Scientist: The starting design is a 70-residue minibinder with this sequence: NDYNSLPGLIRRLLKLYAALYVAALVAKYARRSGGRRATHRVREPTRIVLTPEGYVEIIRRGRILRRVRV

Its target is a nuclear transport factor 2 family protein from Flavobacteriaceae: MADKVLMQTAFRNKKGEDVLMTDDPAKFIDAIANRPADQKWEERLLDYSIQIDGNMANVWTPYEFWFNGEFSHCGVNSFQLFNDGGQWKIIYMIDTRRRSTCDVETEN

Structure prediction before any mutation:
């Protein structure tokens, strides 16, 4: 895997503004240590569209996120990959996030 | 704010594990096509679960494919 990967999320906030956020992976350890003991976190990857050309690839995968058995939100993950010395590495990823219109009309 | 909350951080942790799984899928399909230009549509629903015991489990068809202590 790449030592450094850019991870972002695109969404519309409560004020109606389009926002692009960049992740800080260093904070994940605290989140794991401080989570309540009875919580179950789940991402469901529904299907995958994979395109490959030489040493470059992308993957488009719709997802749902579930918390304690209840639907939380949905979106799509978009991954970009590079084959570095025979190993495929994620170099960029971005997802969308929304709580509605996951299964209402196809035009989302 | 909400992005850096405890749920937001855990969500992003699971995205990292999703990325690792996706890289493994790409490696599999790149070998099948020899790295040439190709498109693959894969219908293999996959669950990436952070358990209360502190494991991330990658599950397909009810089977744990990978279990990692976090």
């Amino acid at each position: 895997m790449a030592d450094k990967v850019l991870m972002q999320t695109a969404f519309r906030n409560k004020k109606g503004e389009d926002v692009l956020m960049t992740d800080d992976p260093a904070k994940f350890i605290d989140a794991i240590a401080n989570r309540p003991a009875d919580q179950k976190w789940e991402e469901r990857l529904l299907d995958y569209s994979i395109q490959i050309d030489g040493n470059m690839a992308n993957v488009w995968t719709p997802y749902e996120f579930w918390f304690n058995g209840e639907f939380s939100h949905c979106g799509v993950n978009s991954f970009q990959l590079f084959n570095d010395g025979g190993q495929w590495k994620i170099i960029y990823m971005i997802d969308t996030r929304r709580r509605s219109t996951c299964d209402v009309e196809t035009e989302n | 704010n909400d992005y850096n909350s405890l749920p937001g951080l855990i969500r992003r942790l699971l995205k990292l594990y999703a990325a690792l799984y996706v890289a493994a899928l790409v490696a599999k399909y790149a070998r099948r096509s020899g790295g040439r230009r190709a498109t693959h549509r894969v219908r293999e629903p996959t669950r990436i679960v952070l358990t209360p015991e502190g494991y991330v489990e990658i599950i397909r068809r009810g089977r744990i494919l990978r279990r990692v202590r976090v």

How does the binder sit?

Colleague: Its long helix lies against hydrophobic target residues, including Phe28, Trp41, Phe79 and Trp88. Two of its strands form backbone hydrogen bonds along the target's Trp41 to Ile52 stretch. Structures and outcomes here are computational: a model's judgment of the interface decides each verdict, not an assay.

Scientist: What do L50S and P52Y do, in the second strand and following loop?

Colleague: They are predicted to diminish binding. Ser50 keeps the backbone bond to the target's Trp41 but offers its ring less hydrophobic surface. Tyr52 lies along target residues Ala37 to Lys40, losing proline's backbone bond to Arg35. Either loss could be responsible.

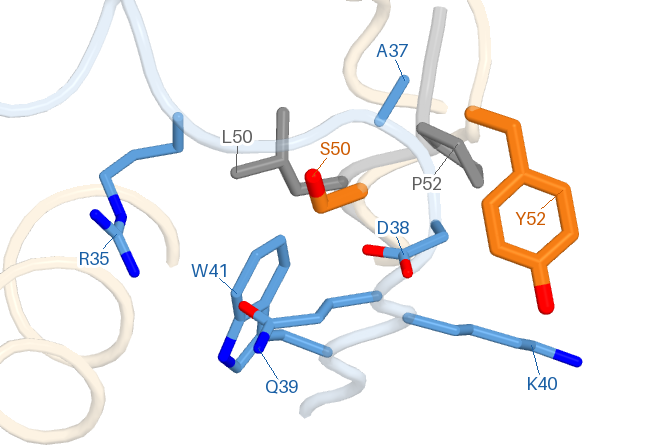
L50S and P52Y near the target's Arg35, Lys40 and Trp41, with old side chains gray, new ones orange and target residues blue. In every panel, a dashed line is a polar contact in that particular model; the text counts only contacts that most of the models share.

Scientist: And H40Y with T46V, one in each of those strands?

Colleague: That variant scores above the start and becomes the working design. Both positions keep their backbone pairing. Tyr40 adds contact with the target's Ile52, while Val46 gives up threonine's hydrogen bond to Tyr48. Valine suits strands, and binder Glu44 gains a backbone bond to the target's Leu46, so better pairing may contribute.

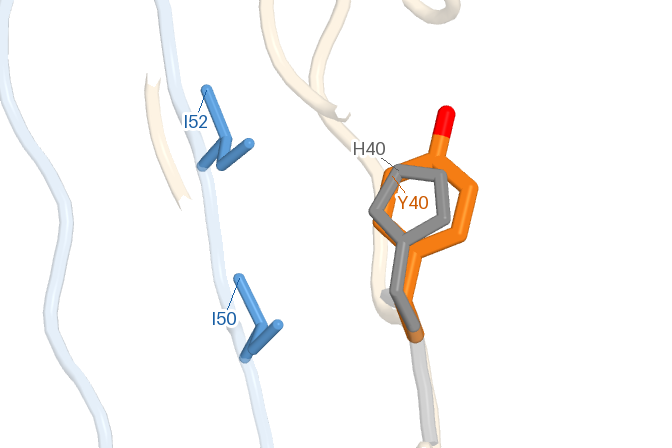
H40Y beside the target's Ile50 and Ile52.

Scientist: What about R41N in the first strand, with V70A at the C-terminus?

Colleague: The pair is predicted to be harmless, but no improvement. Asn41 hydrogen-bonds to the target's Ser49, which arginine only grazes. Either residue at 70 just brushes the target's Ile32.

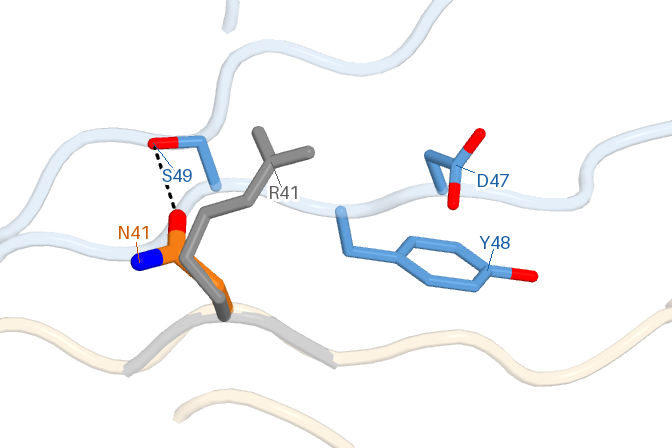
R41N near the target's Tyr48 and Ser49.

Scientist: How about L25I in the helix and P45Q between the strands?

Colleague: Predicted binding holds steady. Unlike leucine, Ile25 misses the target's Tyr48 and hardly reaches Ile50. Gln45 rests against the target's Leu46, as proline does.

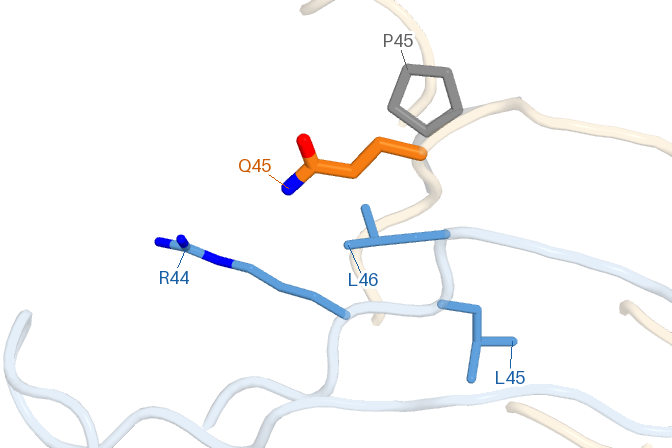
P45Q beside the target's Leu46.

Scientist: Suppose the helix takes L6I and A19K.

Colleague: Expected affinity is about the same. Ile6 trades the target's Ala31 and Pro36 for Asn34, keeping Arg35. Lys19 loses alanine's contact with Phe79 but still meets Ile90, perhaps through its hydrocarbon stem.

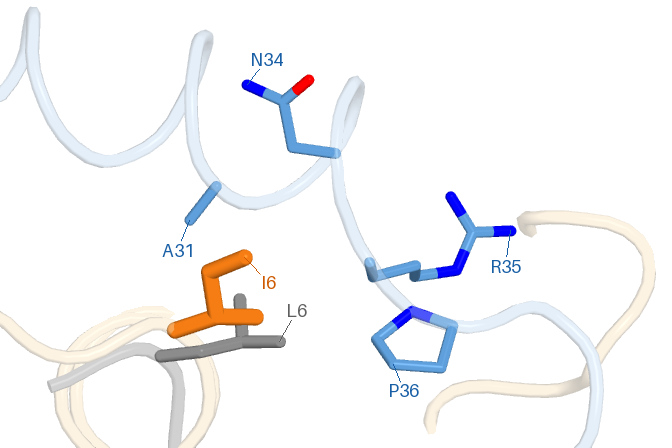
L6I among the target's Ala31, Asn34, Arg35 and Pro36.

Scientist: And K15D with A19F, a helical turn apart?

Colleague: They score level with the working design. Asp15 replaces lysine's salt bridges to the target's Glu43 and Asp95 with like-charge proximity. Phe19 reaches further than alanine, adding the target's Met1, Val5, Met7 and Met93. That packing might offset the lost bridges, or the bridges may matter little.

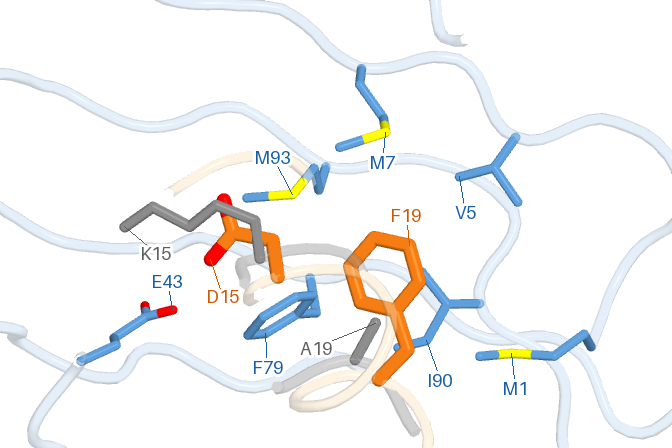
K15D and A19F with the target's Glu43, Met7, Phe79 and Met93.

Scientist: What comes of A27P in the helix, plus R41K?

Colleague: Neither gain nor loss is predicted. Pro27 settles closer to the target's Trp88 than alanine does, and Lys41 gains a hydrogen bond to Ser49. Proline usually strains a helix, so the contacts alone don't explain this tolerance.

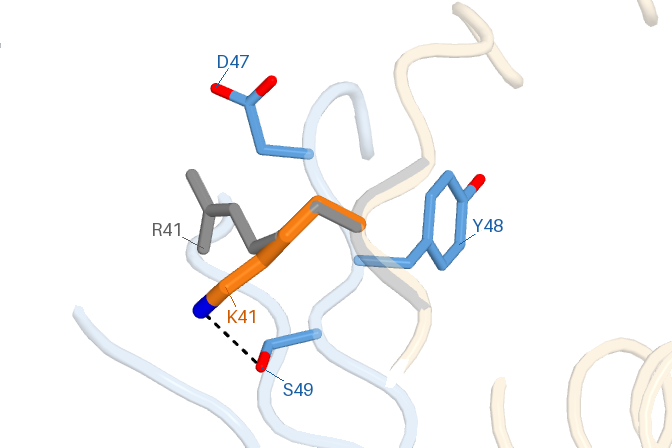
R41K near the target's Tyr48 and Ser49.

Scientist: What if A19Y and A23L enlarge two helix side chains?

Colleague: Affinity is expected to stay put. Tyr19 exchanges the target's Phe79 for Met1, keeping Ile90. Leu23 reaches Trp88, Lys89 and Ile90, where alanine makes little contact. There seems to be room, but no reward for filling it.

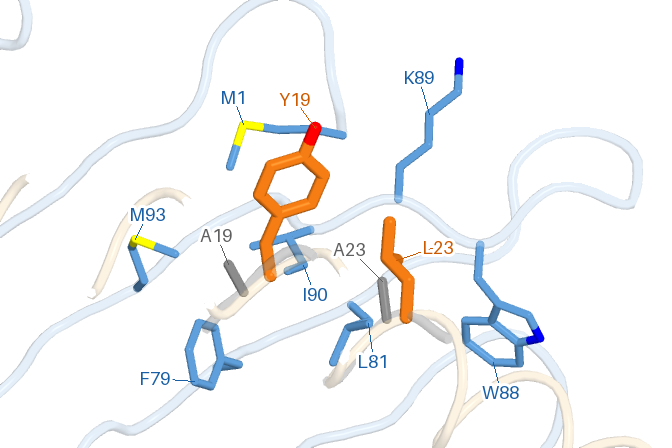
A19Y and A23L near the target's Met1, Trp88 and Ile90.

Scientist: How does V22Q in the helix fare with I48R in the second strand?

Colleague: That variant scores below the working design. Gln22 puts a polar amide on a hydrophobic patch, keeping the target's Phe79 but losing Val59. Arg48 gains a salt bridge to Glu43 but leaves Leu45. Binder Leu14 also loses the target's Trp41. Lost nonpolar packing plausibly outweighs the new bridge.

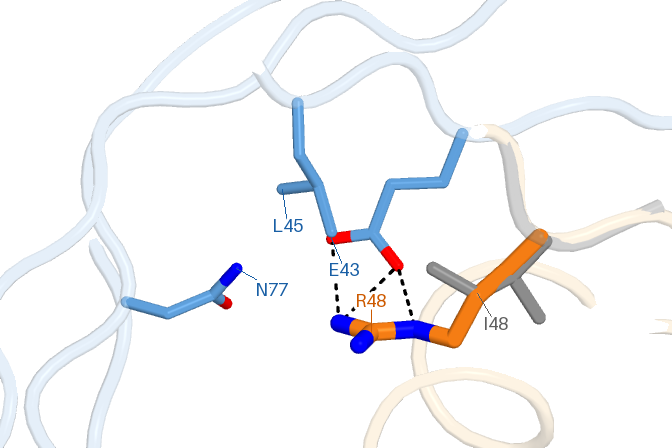
I48R near the target's Glu43 and Leu45.

Scientist: And Y29M, late in the helix, with Y40S?

Colleague: These are predicted to be harmless. Met29 only skims the target's Ile50, which tyrosine lies against. Ser40 loses Ile52 but keeps the backbone bond to Ile50, suggesting that pairing matters more here than the ring.

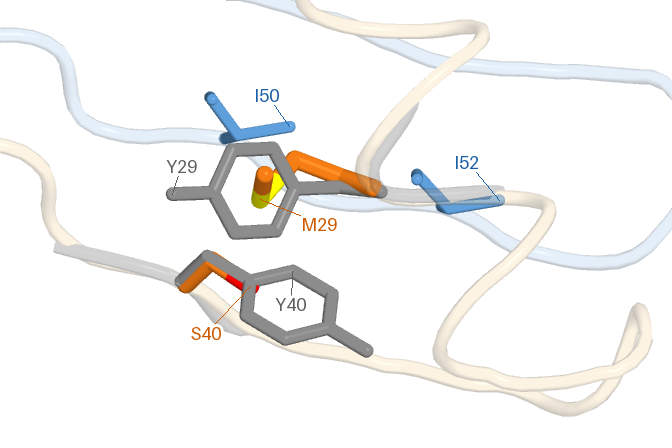
Y29M and Y40S beside the target's Ile50 and Ile52.

Scientist: What happens with R11S and A27K, both in the helix?

Colleague: They are expected to enhance affinity, and both carry forward into the working design. Arg11 bridges to the target's Asp95 but also crowds the positive Arg97. Ser11 gives up both, stays against Phe65 and hydrogen-bonds to His73. Lys27, like alanine, scarcely meets Trp88. Relief from crowding and repulsion is a reasonable guess, though neither change is isolated.

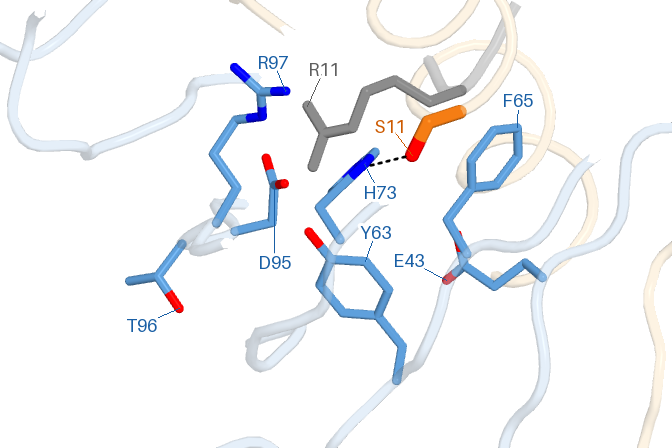
R11S among the target's Phe65, His73, Asp95 and Arg97.

Scientist: Then S11R with V46P?

Colleague: This scores far below the working design. Arg11 regains its bridge to the target's Asp95 and its repulsion with Arg97. Pro46 keeps a backbone bond to Leu45 and adds contact with Tyr48, but its rigid ring suits strands poorly. The drop is large, so proline may add to any cost of arginine.

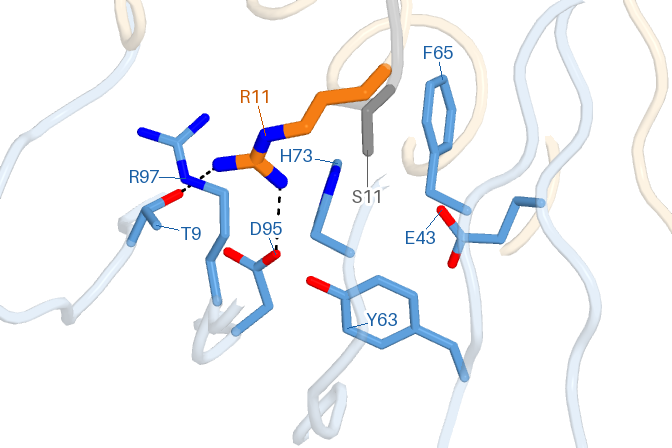
S11R near the target's His73, Asp95 and Arg97.

Scientist: What of the helix neighbors L13I and L14E?

Colleague: Together they are predicted to be harmful. Ile13 swaps the target's Phe28 for Trp41, keeping Ile32. Glu14 loses leucine's packing on Trp41 and Glu42 and brings a negative charge beside Glu43. That mismatch is the likelier culprit.

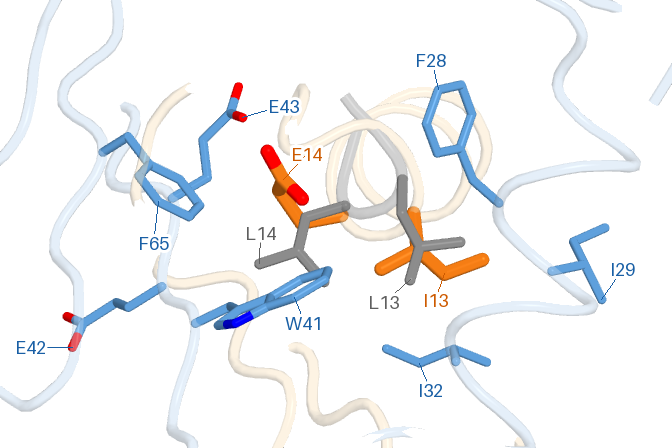
L13I and L14E near the target's Phe28, Trp41 and Glu43.

Scientist: And I10S with L20F, also in the helix?

Colleague: The variant scores about even. Ser10 keeps isoleucine's contact with the target's Trp41 and adds Phe65. Leu20 just grazes the target's Met1, and Phe20 finds no lasting partner, so little seems at stake there.

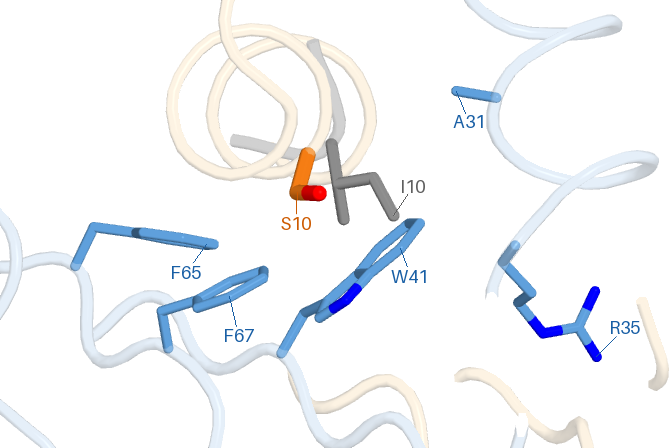
I10S beside the target's Trp41 and Phe65.

Scientist: How about P7K early in the helix and R47K in the second strand?

Colleague: Predicted binding is essentially unchanged. The longer Lys7 retains the target's Trp41 and Phe67 and adds Phe65 and Ser72. Lys47 preserves arginine's salt bridge to Glu42, as its shared charge would suggest.

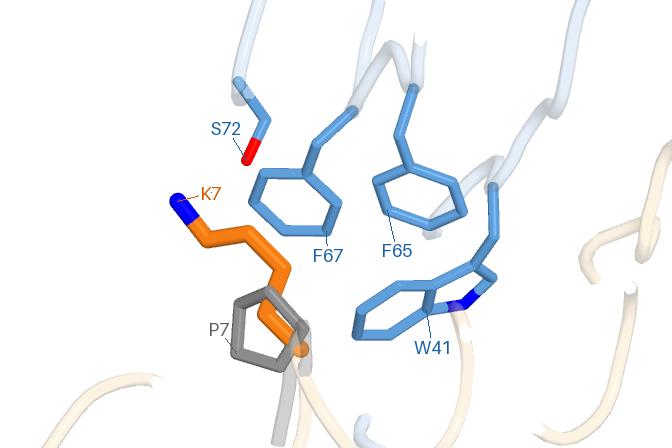
P7K among the target's Trp41, Phe65, Phe67 and Ser72.

Scientist: What do the helix changes A19T and V26I bring?

Colleague: No shift in affinity is expected. Thr19 trades the target's Met1 for Met93. Ile26 keeps valine's hydrophobic partners, Ala57, Leu81 and Trp88, and adds Ile50 and Val59. Valine apparently fills enough of that space.

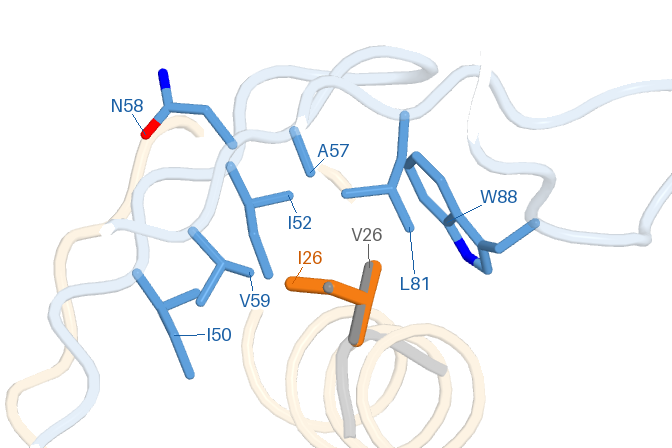
V26I among the target's Ile50, Val59, Leu81 and Trp88.

Scientist: Suppose L20E and L25Q make the helix more polar.

Colleague: They are predicted to be harmless. Glu20 loses leucine's faint touch on the target's Met1. Gln25 leaves Ile50 but stays against Tyr48 and hydrogen-bonds to it, which may compensate.

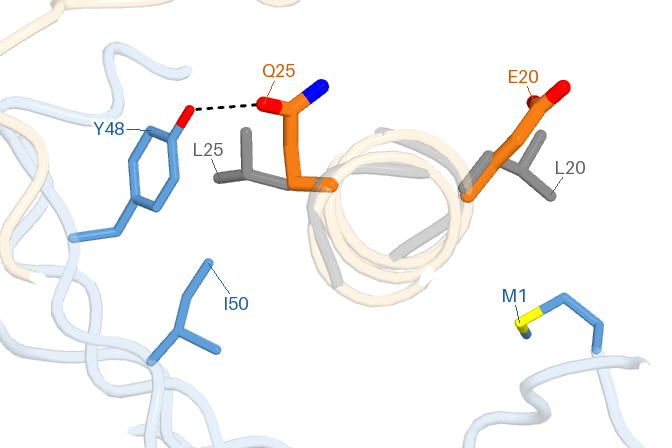
L20E and L25Q with the target's Met1, Tyr48 and Ile50.

Scientist: And I48L, with G54T in the third strand?

Colleague: That scores alongside the working design. Leu48 stays hydrophobic, keeps the backbone bond to the target's Glu43 and adds contact with Leu45. Thr54 hydrogen-bonds to Arg35, which glycine hardly reaches, without evident benefit.

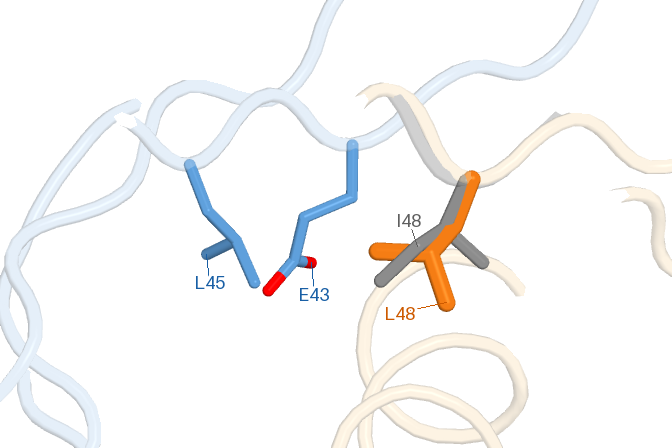
I48L beside the target's Glu43 and Leu45.

Scientist: What about L9I in the helix and R37H in the loop after it?

Colleague: Expected affinity hardly moves. Ile9 meets the same target residues as leucine: Lys27, Phe28 and Ala31. His37 largely loses arginine's contact with Asp53, which therefore looks dispensable.

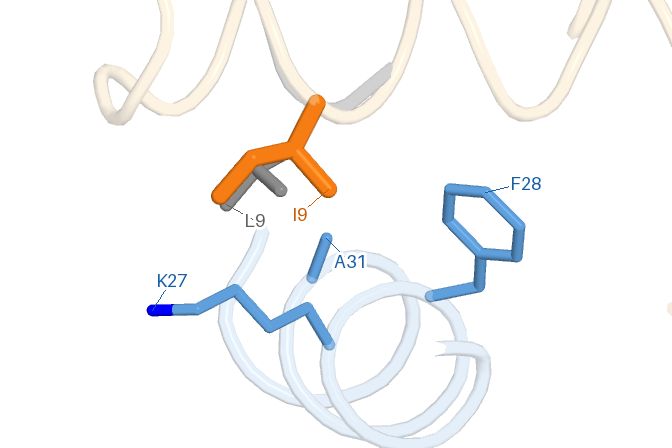
L9I against the target's Lys27, Phe28 and Ala31.

Scientist: Which design comes out best overall?

Colleague: The one carrying R11S, A27K, H40Y and T46V. It scores far above the start, with a confidently predicted interface: NDYNSLPGLISRLLKLYAALYVAALVKKYARRSGGRRATYRVREPVRIVLTPEGYVEIIRRGRILRRVRV

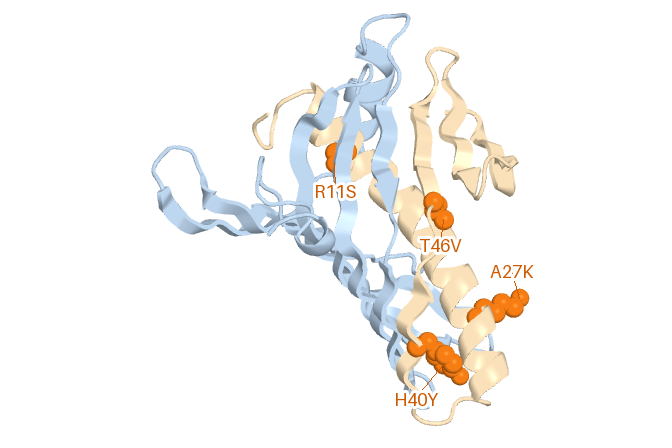
The final complex, with the target pale blue, the binder pale orange and side chains that differ from the start as orange spheres.

Scientist: So what does this target want from a binder?

Colleague: The predictions favor a hydrophobic helix face beside well-paired strands, though paired changes leave individual credit uncertain. On the helix, they favor Leu13 against the target's Phe28 and Ile32, Leu14 against Trp41, and aliphatic residues at 22 and 26 against Val59, Phe79 and Trp88. A small polar residue suits binder position 11, near the target's His73 and Arg97.

In the strands, they favor intact backbone pairing, with valine at binder position 46, a positive charge at 47 facing the target's Glu42, and hydrophobic residues at 48 and 50, followed by Pro52. Binder positions 19, 20, 25 and 41 are forgiving. The changes to avoid are those in the lower-scoring pairs, especially arginine at 11 with proline at 46, an acid at 14, and polar replacements at 22, 48 or 50.